# A minibinder against an AB hydrolase-1 domain-containing protein

The surface this binder covers on the AB hydrolase-1 domain-containing protein consists of one exposed helix and several neighbouring loops, which offer a mix of aromatic, polar and charged side chains. All structures and changes in binding described here come from computation, not experiment.

Target sequence: MIKEMLVQISDCKLFAKLVGENNGKPTIVMDAGYGDYSKAWDSVISEISLLTDVLIYDRAGLGKSESSSNPRTSSEMIKELNELLNASKIKPPYILVGHSFGGVNTRLYATEYHNEVCGLILVDSTPEDYRERFLPTMPKEFQQAYNKQFVHEGNYDEFMESLKQLKEAKRKLNVPLIVLSAGKKAHYSKESQELWNEMQREILEISSIGEFIIAENSTHYIQNDEPEIVIKAVKRLIDNF

The 72-residue starting design: SSEQEKFIKILRLYVALVNGKNLEEVLKEFESLFGVDLTDEDDIDELISNLRPYFDDGMLVTLRSIIRKYLQ

Predicted complex (target, then binder):
Amino acid sequence: MIKEMLVQISDCKLFAKLVGENNGKPTIVMDAGYGDYSKAWDSVISEISLLTDVLIYDRAGLGKSESSSNPRTSSEMIKELNELLNASKIKPPYILVGHSFGGVNTRLYATEYHNEVCGLILVDSTPEDYRERFLPTMPKEFQQAYNKQFVHEGNYDEFMESLKQLKEAKRKLNVPLIVLSAGKKAHYSKESQELWNEMQREILEISSIGEFIIAENSTHYIQNDEPEIVIKAVKRLIDNF
Amino acid sequence: SSEQEKFIKILRLYVALVNGKNLEEVLKEFESLFGVDLTDEDDIDELISNLRPYFDDGMLVTLRSIIRKYLQ
């Protein structure tokens, strides 16, 4: 079953899609990368929806959602997600899945709304110290291109504020965590790839129950390149619920 | 190496696109690099697929948005 909704929250309407049927297992809530939206999950949504119901949505200002006058920081975005879930009457517990910047949001959500979350899957998630540790290892042209991307959602300052919010909100989680790291970043130096894997593995420290998986044949877009890895990660958490 | 030269060229074209300079010429350079004629959404999808290995975070989303707007 597919149910499309345009849901009123505090100051805007958010587009959401609920796929599958709740069977007493946790609802899967998927959060896309920076500037990306619900279509980011097209390669996995069908298979995941066979396990339990799945919510995908467009953050304010993206896809079919209205814009928000609130800052485009992770703290505001997770409040908006919480309002969306409540207004849609989608009850916890949730398993959160975050791709890239969506990993910053889902980590912050799991910290701030910890009673609502029963599992977390991070798909090549942006580490909170990316700009300080990783970005300098890349060519200057990459650094320039990276710094210019922030034109479609939060601006550069808002993006950096989101990373700061995550750094300051750290608390140990007691829910299962699966960290998926892209292993085929062919244009990274060996040192950059090793640092990336190290930074991804370090994210395991946020939970007492963690598993680290390298998607050996994936670029940054694991859900597109090896969708079965994302699907199996969800299944693992559902089966152990 | 020629792979590194291609990577750097792709990054420079990206910055030019975001700055809005010579959009048509920049897009033709992308077409030439990947052997793609940008005429519809399927062609955009093909180009984006070829570009995935070079980009992280929202970089590719920005690129897709600019190309889609140009073709409208």
């Amino acid at each position: 079953m597919i149910k499309e909704m345009l849901v009123q929250i505090s100051d805007c309407k958010l587009f959401a899609k609920l796929v599958g049927e709740n069977n007493g297992k946790p609802t899967i809530v998927m959060d896309a990368g920076y500037g990306d939206y619900s279509k980011a999950w097209d390669s996995v949504i069908s298979e995941i929806s066979l396990l339990t119901d799945v919510l995908i949505y467009d953050r304010a200002g993206l896809g079919k959602s209205e814009s928000s006058s609130n800052p485009r920081t992770s703290s505001e975005m997770i409040k908006e997600l919480n309002e969306l879930l409540n207004a849609s009457k989608i009850k916890p517990p949730y398993i959160l899945v975050g791709h890239s910047f969506g990993g910053v949001n889902t980590r912050l959500y799991a910290t701030e709304y910890h009673n609502e979350v029963c599992g977390l899957i991070l798909v090549d998630s942006t580490p909170e110290d990316y700009r300080e540790r990783f970005l300098p290892t890349m060519p200057k042209e990459f650094q320039q291109a990276y710094n210019k991307q922030f034109v479609h959602e939060g601006n550069y300052d808002e993006f950096m504020e989101s990373l700061k919010q995550l750094k300051e909100a750290k608390r140990k989680l007691n829910v299962p965590l699966i960290v998926l790291s892209a292993g085929k970043k062919a244009h990274y130096s060996k040192e950059s790839q090793e640092l990336w894997n190290e930074m991804q593995r370090e994210i395991l420290e946020i939970s007492s129950i963690g598993e680290f998986i390298i998607a050996e044949n994936s670029t940054h877009y694991i859900q597109n390149d090896e969708p079965e890895i994302v699907i199996k990660a969800v299944k693992r958490l559902i089966d152990n619920f | 190496s020629s792979e590194q030269e291609k990577f750097i060229k792709i990054l420079r074209l990206y910055v030019a696109l975001v700055n809005g300079k010579n959009l048509e010429e920049v897009l033709k350079e992308f077409e030439s690099l990947f052997g793609v004629d940008l005429t519809d959404e399927d062609d955009i999808d093909e180009l984006i697929s070829n570009l995935r290995p070079y980009f992280d975070d929202g970089m590719l989303v920005t690129l897709r948005s600019i190309i889609r707007k140009y073709l409208q």

The binder's helix 1 lies along the target helix that carries Glu141, Phe142, Ala145 and Lys148. Its helix 3 meets target His187 and Tyr221. After a short loop, its helix 4 begins with Asp57 reaching to target Ser100, and continues past target Gln149. Each new design is made from the working design, the best so far, and compared with it.

## The start of helix 4

With p.Ile8Lys + p.Asp57Leu, the design is predicted to bind far worse. Binder Ile8 rested on target Pro139 and Glu141, whereas lysine finds no stable partner. Leu57 touches target Asp36 but cannot make the aspartate's hydrogen bonds to Ser100 and Thr126. The salt bridge from binder Arg12 to target Glu141 also goes. Either mutation could be responsible.

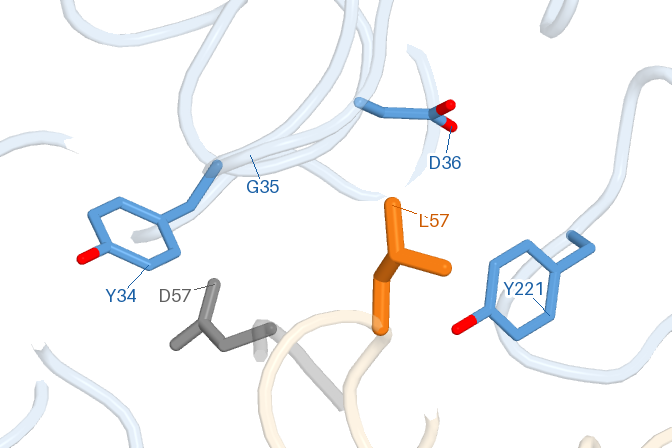
p.Asp57Leu near target Tyr34, Gly35, Asp36 and Tyr221, with the old binder overlaid on the new pose; the old side chain is gray, the new one orange and target residues blue. The close-ups each come from a single predicted structure, whose polar contacts are dashed; the description keeps to bonds found in a majority of the models.

The pair p.Leu60Phe + p.Val61His leaves predicted binding about the same. Binder Phe60 only grazes target Tyr221, which leucine packed against, while His61 keeps valine's contacts with target Gly35 and Asp36 and adds His152. Gain and loss may cancel, and neither mutation is kept.

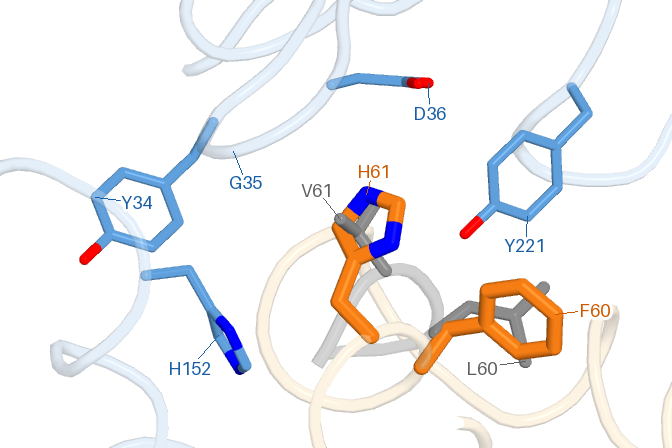
p.Val61His and p.Leu60Phe with target Gly35, Asp36, His152 and Tyr221.

Combining p.Phe7Leu + p.Arg12Lys + p.Asp57His + p.Leu60Phe gives a much poorer predicted binder. Binder Phe7 spanned target Met138, Pro139, Phe142 and His187; the smaller leucine reaches only His187. Lys12 touches target Glu141 without arginine's salt bridge, and Phe60 again skims Tyr221. His57 trades target Ser100 and Thr126 for hydrogen bonds to Tyr34, Asp36 and Tyr221, which apparently cannot offset the combined losses.

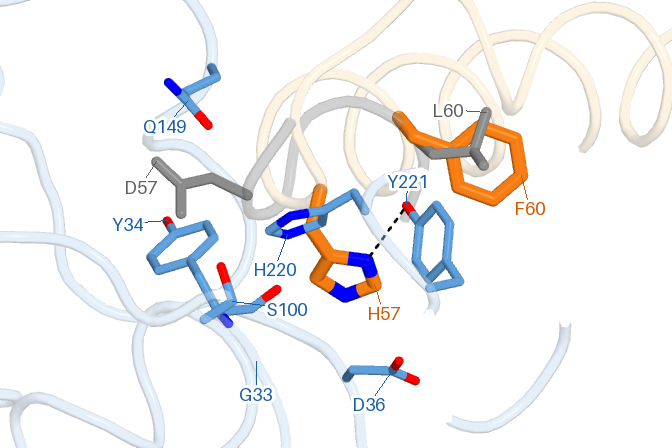
p.Asp57His and p.Leu60Phe with target Tyr34, Asp36, Ser100 and Tyr221.

## Around target Ala145

The mutations p.Tyr14Ile + p.Val18Tyr are expected to reduce affinity. Binder Tyr14 covered target Ala145, which the shorter isoleucine scarcely reaches. Tyr18 picks up Ala145 and retains valine's contact with Lys148, but a ring supplied from the next helical turn may be an imperfect substitute.

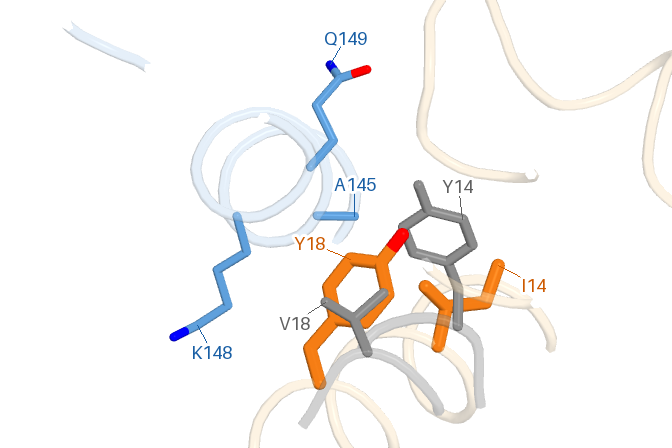
p.Val18Tyr and p.Tyr14Ile with target Ala145, Lys148 and Gln149.

On its own, p.Met59Leu makes the modelled interaction weaker. Binder Met59 fits among target Phe142, Ala145, Tyr146 and Gln149. Leucine keeps most of this, including the backbone hydrogen bond to Gln149, but loses Tyr146. It is similarly hydrophobic, so the likely problem is its shorter, branched shape.

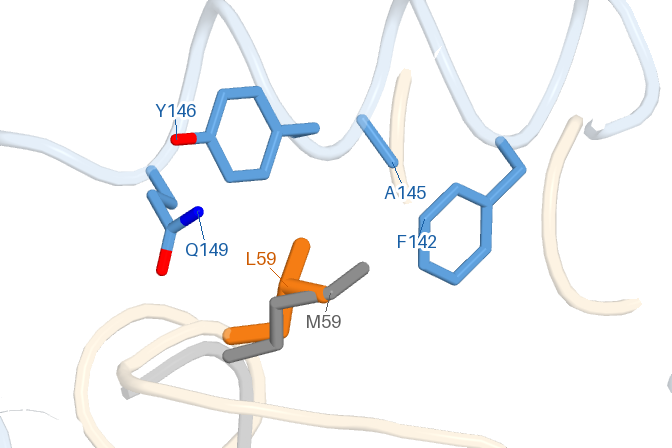
p.Met59Leu among target Phe142, Ala145, Tyr146 and Gln149.

## Helix 3 and the turn into helix 4

The design carrying p.Arg52Glu is predicted to bind better. Binder Arg52 lay against target Tyr221 and Asn224. Glutamate keeps only Tyr221 and brings its negative charge close to target Asp225, which would ordinarily be unfavourable, so the contacts do not explain the gain. This becomes the working design.

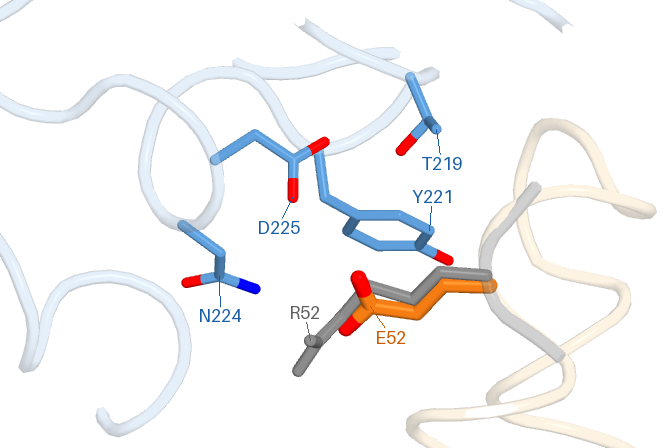
p.Arg52Glu with target Thr219, Tyr221, Asn224 and Asp225.

Adding p.Tyr54Lys + p.Asp56Ala is expected to reduce affinity sharply. Binder Asp56 made hydrogen bonds to target Tyr130 and Tyr188 and a salt bridge to Lys185, none of which a methyl group can supply. Lys54 still touches target His187, but the backbone hydrogen bond that Tyr54 made to it is gone. Both losses plausibly contribute.

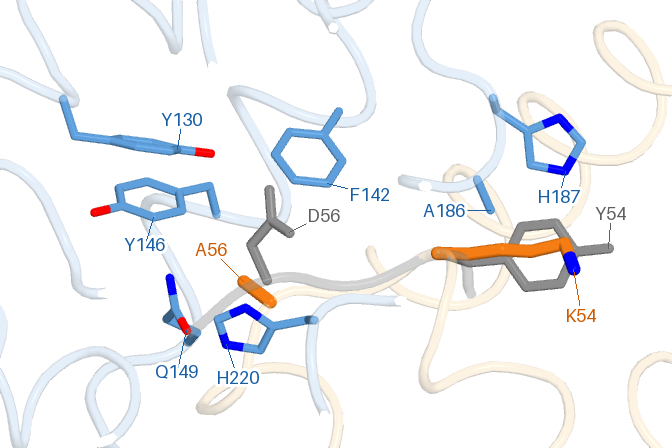
p.Asp56Ala and p.Tyr54Lys with target Tyr130, Phe142, Tyr146 and His187.

With p.Tyr54His + p.Asp56Leu + p.Leu60Val + p.Val61His, the modelled interaction gets weaker. Binder His54 hydrogen-bonds to target His187, and His61 to the backbone of target Gly35. Leu56 exchanges the aspartate's polar network for nonpolar contact with target Phe142, Tyr146 and Gln149, while Val60 largely withdraws from Tyr221. The new contacts seem not to repay what is surrendered.

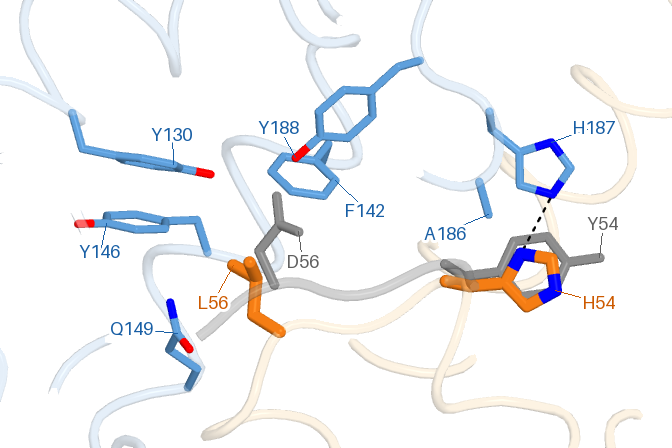
p.Asp56Leu and p.Tyr54His with target Tyr130, Phe142, Tyr146, His187 and Tyr188.

A design with p.Pro53Ser + p.Tyr54Leu + p.Asp56Leu + p.Gly58Trp is a far poorer predicted binder. Binder Ser53 and Leu54 lose the backbone hydrogen bonds to target His187, and Leu56 hardly meets the target. Trp58 lodges against target Tyr34, Tyr146 and Gln149. So much bulk in place of glycine may displace the turn, although no mutation is isolated here.

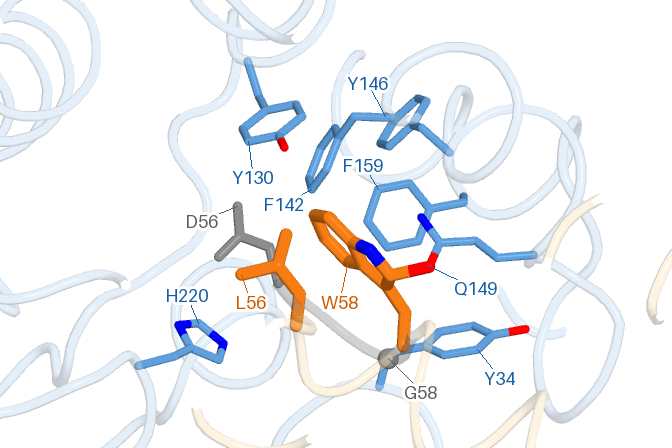
p.Asp56Leu and p.Gly58Trp with target Tyr34, Tyr130, Phe142, Tyr146 and Gln149.

Together, p.Pro53Ala + p.Asp57Pro are expected to enhance affinity. Binder Ala53 preserves proline's contacts with target His187 and Thr219. Pro57 gives up the aspartate's hydrogen bonds and nestles against target Gly33, Asp36, Ser100 and Tyr221. Proline suits the first turn of a helix, and its compact, uncharged ring may fit where leucine and histidine fitted less well, though the credit belongs to the pair. Both mutations enter the working design, where binder Asp56 has now lost its salt bridge to target Lys185.

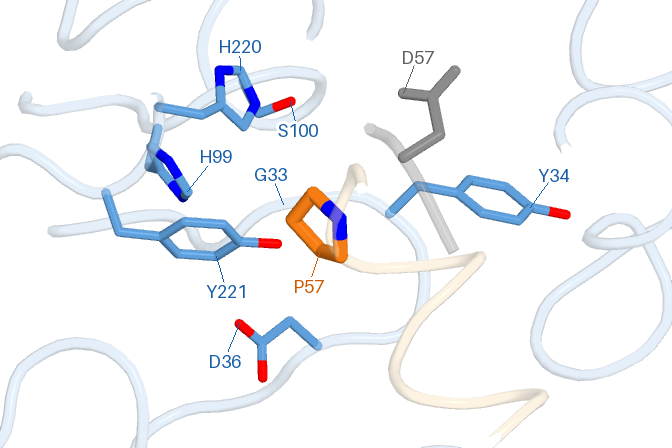
p.Asp57Pro near target Gly33, Asp36, Ser100 and Tyr221, with the old binder overlaid on the new pose.

The single mutation p.Tyr54Thr is predicted to make binding far worse. Binder Tyr54 leaned on target His187, which threonine only brushes, and binder Glu3, Gln4 and Phe7 lose target contacts too. The large ring probably helps seat this end of the binder, consistent with the poorer predictions for the designs carrying lysine, histidine or leucine here.

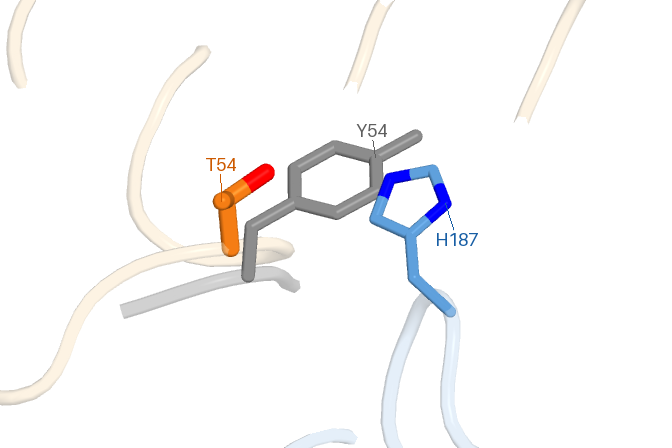
p.Tyr54Thr beside target His187.

## The target helix and the His187 loop

Introducing p.Tyr14Phe gives a poorer predicted binder. Binder Phe14 covers target Ala145 just as tyrosine did, so the local contacts offer no explanation. Further off, binder Gln4, Leu11 and Ala53 each lose a contact, which may mean that removing the hydroxyl subtly alters how the binder sits.

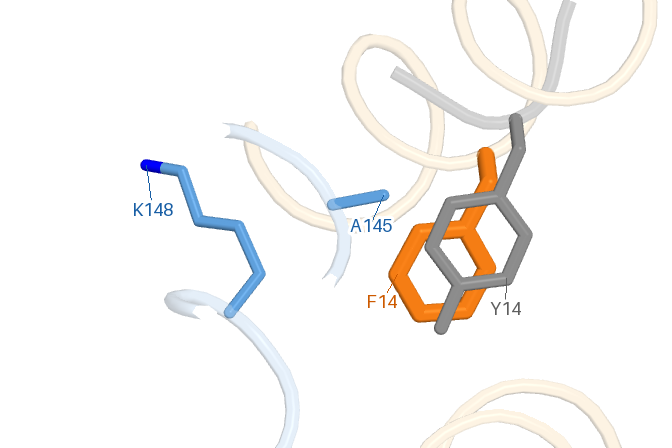
p.Tyr14Phe with target Ala145 and Lys148.

When p.Met59Leu is made in the present working design, the modelled interaction gets much weaker. Binder Leu59 retains target Ala145 and Gln149 but now misses both Phe142 and Tyr146. As before, methionine's long, flexible chain appears to reach aromatic surface that leucine cannot.

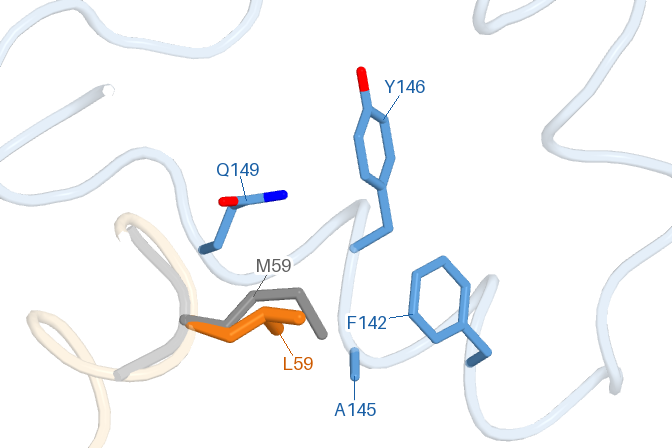
p.Met59Leu with target Phe142, Ala145, Tyr146 and Gln149.

With p.Ala53Tyr, expected affinity is essentially unchanged. Binder Tyr53 keeps alanine's backbone hydrogen bond to target His187 and its contact with Thr219, and adds packing against Lys184 and His187 plus a further hydrogen bond to His187. There seems to be room for a ring but little reward for it, and Ala53 stays.

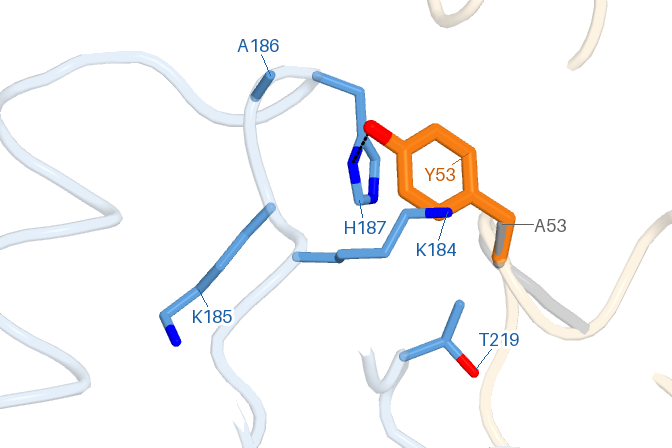
p.Ala53Tyr with target Lys184, His187 and Thr219.

## Helix 1 and the loop before helix 4

The combination p.Asn19His + p.Asp56Asn is predicted to bind much worse. Both original binder residues were only loosely in touch with the target. His19 now bonds to the backbone of target Lys148 and touches Val151, while Asn56 engages target Tyr34, Asp36 and Tyr221. The whole binder shifts, however, and contacts of its Glu3, Gln4 and Phe7 are lost, so the new bonds may come at the cost of a better seating.

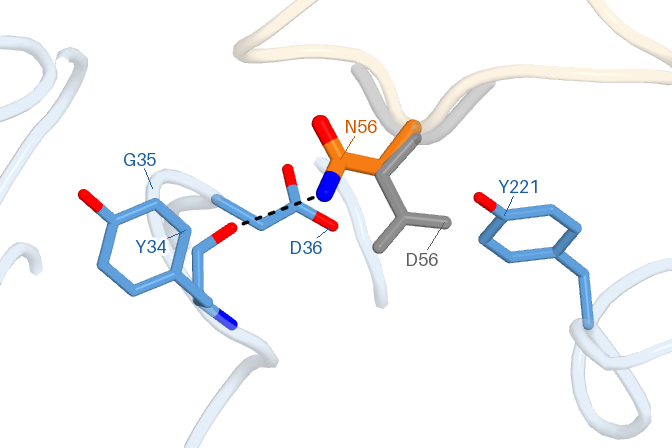
p.Asp56Asn near target Tyr34, Asp36 and Tyr221, with the old binder overlaid on the new pose.

Making p.Leu11Ile + p.Val18Tyr is expected to reduce affinity greatly. Binder Ile11 keeps target Glu141 and Phe142 but loses Pro139, and Tyr18 touches only Lys148, as valine did. These modest changes hardly account for so large a drop. Tyr18 has appeared in a poorer design before, but never alone.

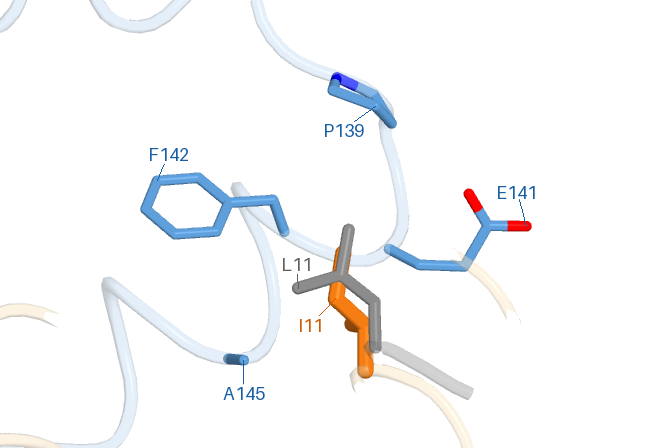
p.Leu11Ile with target Pro139, Glu141, Phe142 and Ala145.

The set p.Gln4Lys + p.Phe7His + p.Glu52Leu + p.Gly58His yields a far poorer predicted binder. No reliable pose emerges, so the new contacts cannot be read. In the working design, binder Gln4 bonds to the backbone of target Tyr188, Glu52 bonds to Asn224, Phe7 covers a largely hydrophobic patch, and Gly58 pairs backbone to backbone with target Tyr34. Making position 7 polar and crowding position 58 are plausible causes.

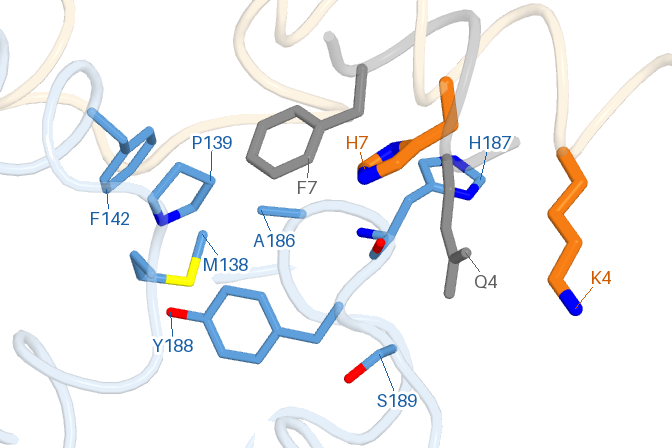
p.Phe7His and p.Gln4Lys with target Met138, Pro139, Phe142, His187 and Tyr188.

With p.Gln4Arg + p.Leu11Ser + p.Asn19Asp + p.Asp56Pro, the modelled interaction gets stronger. Binder Asp19 forms a salt bridge with target Lys148, which asparagine merely grazed. Pro56 replaces a loosely engaged aspartate, packs against target Phe142 and Tyr146, and may stiffen the loop; neighbouring Phe55 now reaches Phe142 as well. Arg4 moves from target His187 and Tyr188 to Pro139, the contact that Ser11 gives up while keeping Glu141 and Phe142. The individual contributions cannot be separated, and all four mutations are kept.

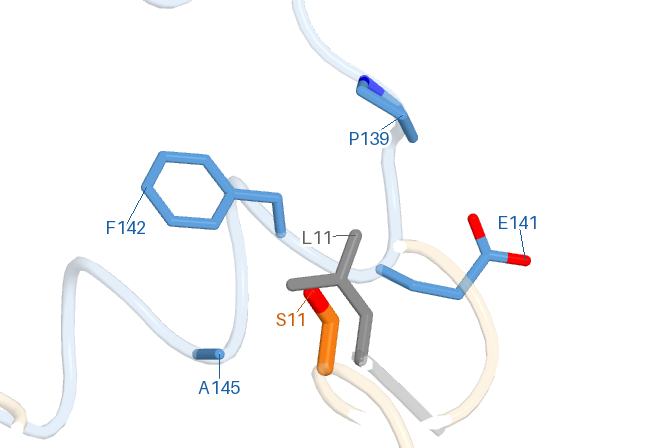
p.Leu11Ser with target Pro139, Glu141, Phe142 and Ala145.

## The interface as a whole

That design is the best overall. It carries p.Gln4Arg + p.Leu11Ser + p.Asn19Asp + p.Arg52Glu + p.Pro53Ala + p.Asp56Pro + p.Asp57Pro and is predicted to bind far better than the start, with a confidently modelled interface.

Final sequence: SSEREKFIKISRLYVALVDGKNLEEVLKEFESLFGVDLTDEDDIDELISNLEAYFPPGMLVTLRSIIRKYLQ

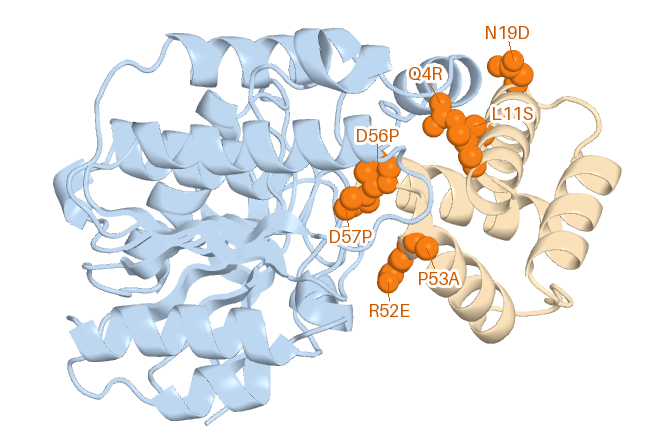
The final complex, with the target pale blue, the binder pale orange and side chains that differ from the start as orange spheres.

The predictions favor a binder that covers the target's aromatic residues with closely fitting side chains. The clearest cases are binder Met59, reaching target Phe142 and Tyr146, and binder Tyr54 against target His187. Tyrosine is also preferred at binder position 14, over target Ala145, and glutamate over arginine at 52, for reasons the contacts leave unclear.

On the less direct evidence of combined mutations, the predictions favor binder Phe7 on the patch around target Pro139, and Arg12 and Asp19 opposite the complementary charges of target Glu141 and Lys148. They also favor a compact Pro56, Pro57, Gly58 turn running from target Phe142 towards Ser100 and Tyr34. Binder position 53 accepts a small or a large side chain.

What they argue against is leucine at binder position 59, replacing the tyrosines at 14 and 54, and probably bulk at 18, 57 or 58. Extra hydrogen bonds alone are a poor guide, since several designs gain them and are still predicted to bind worse.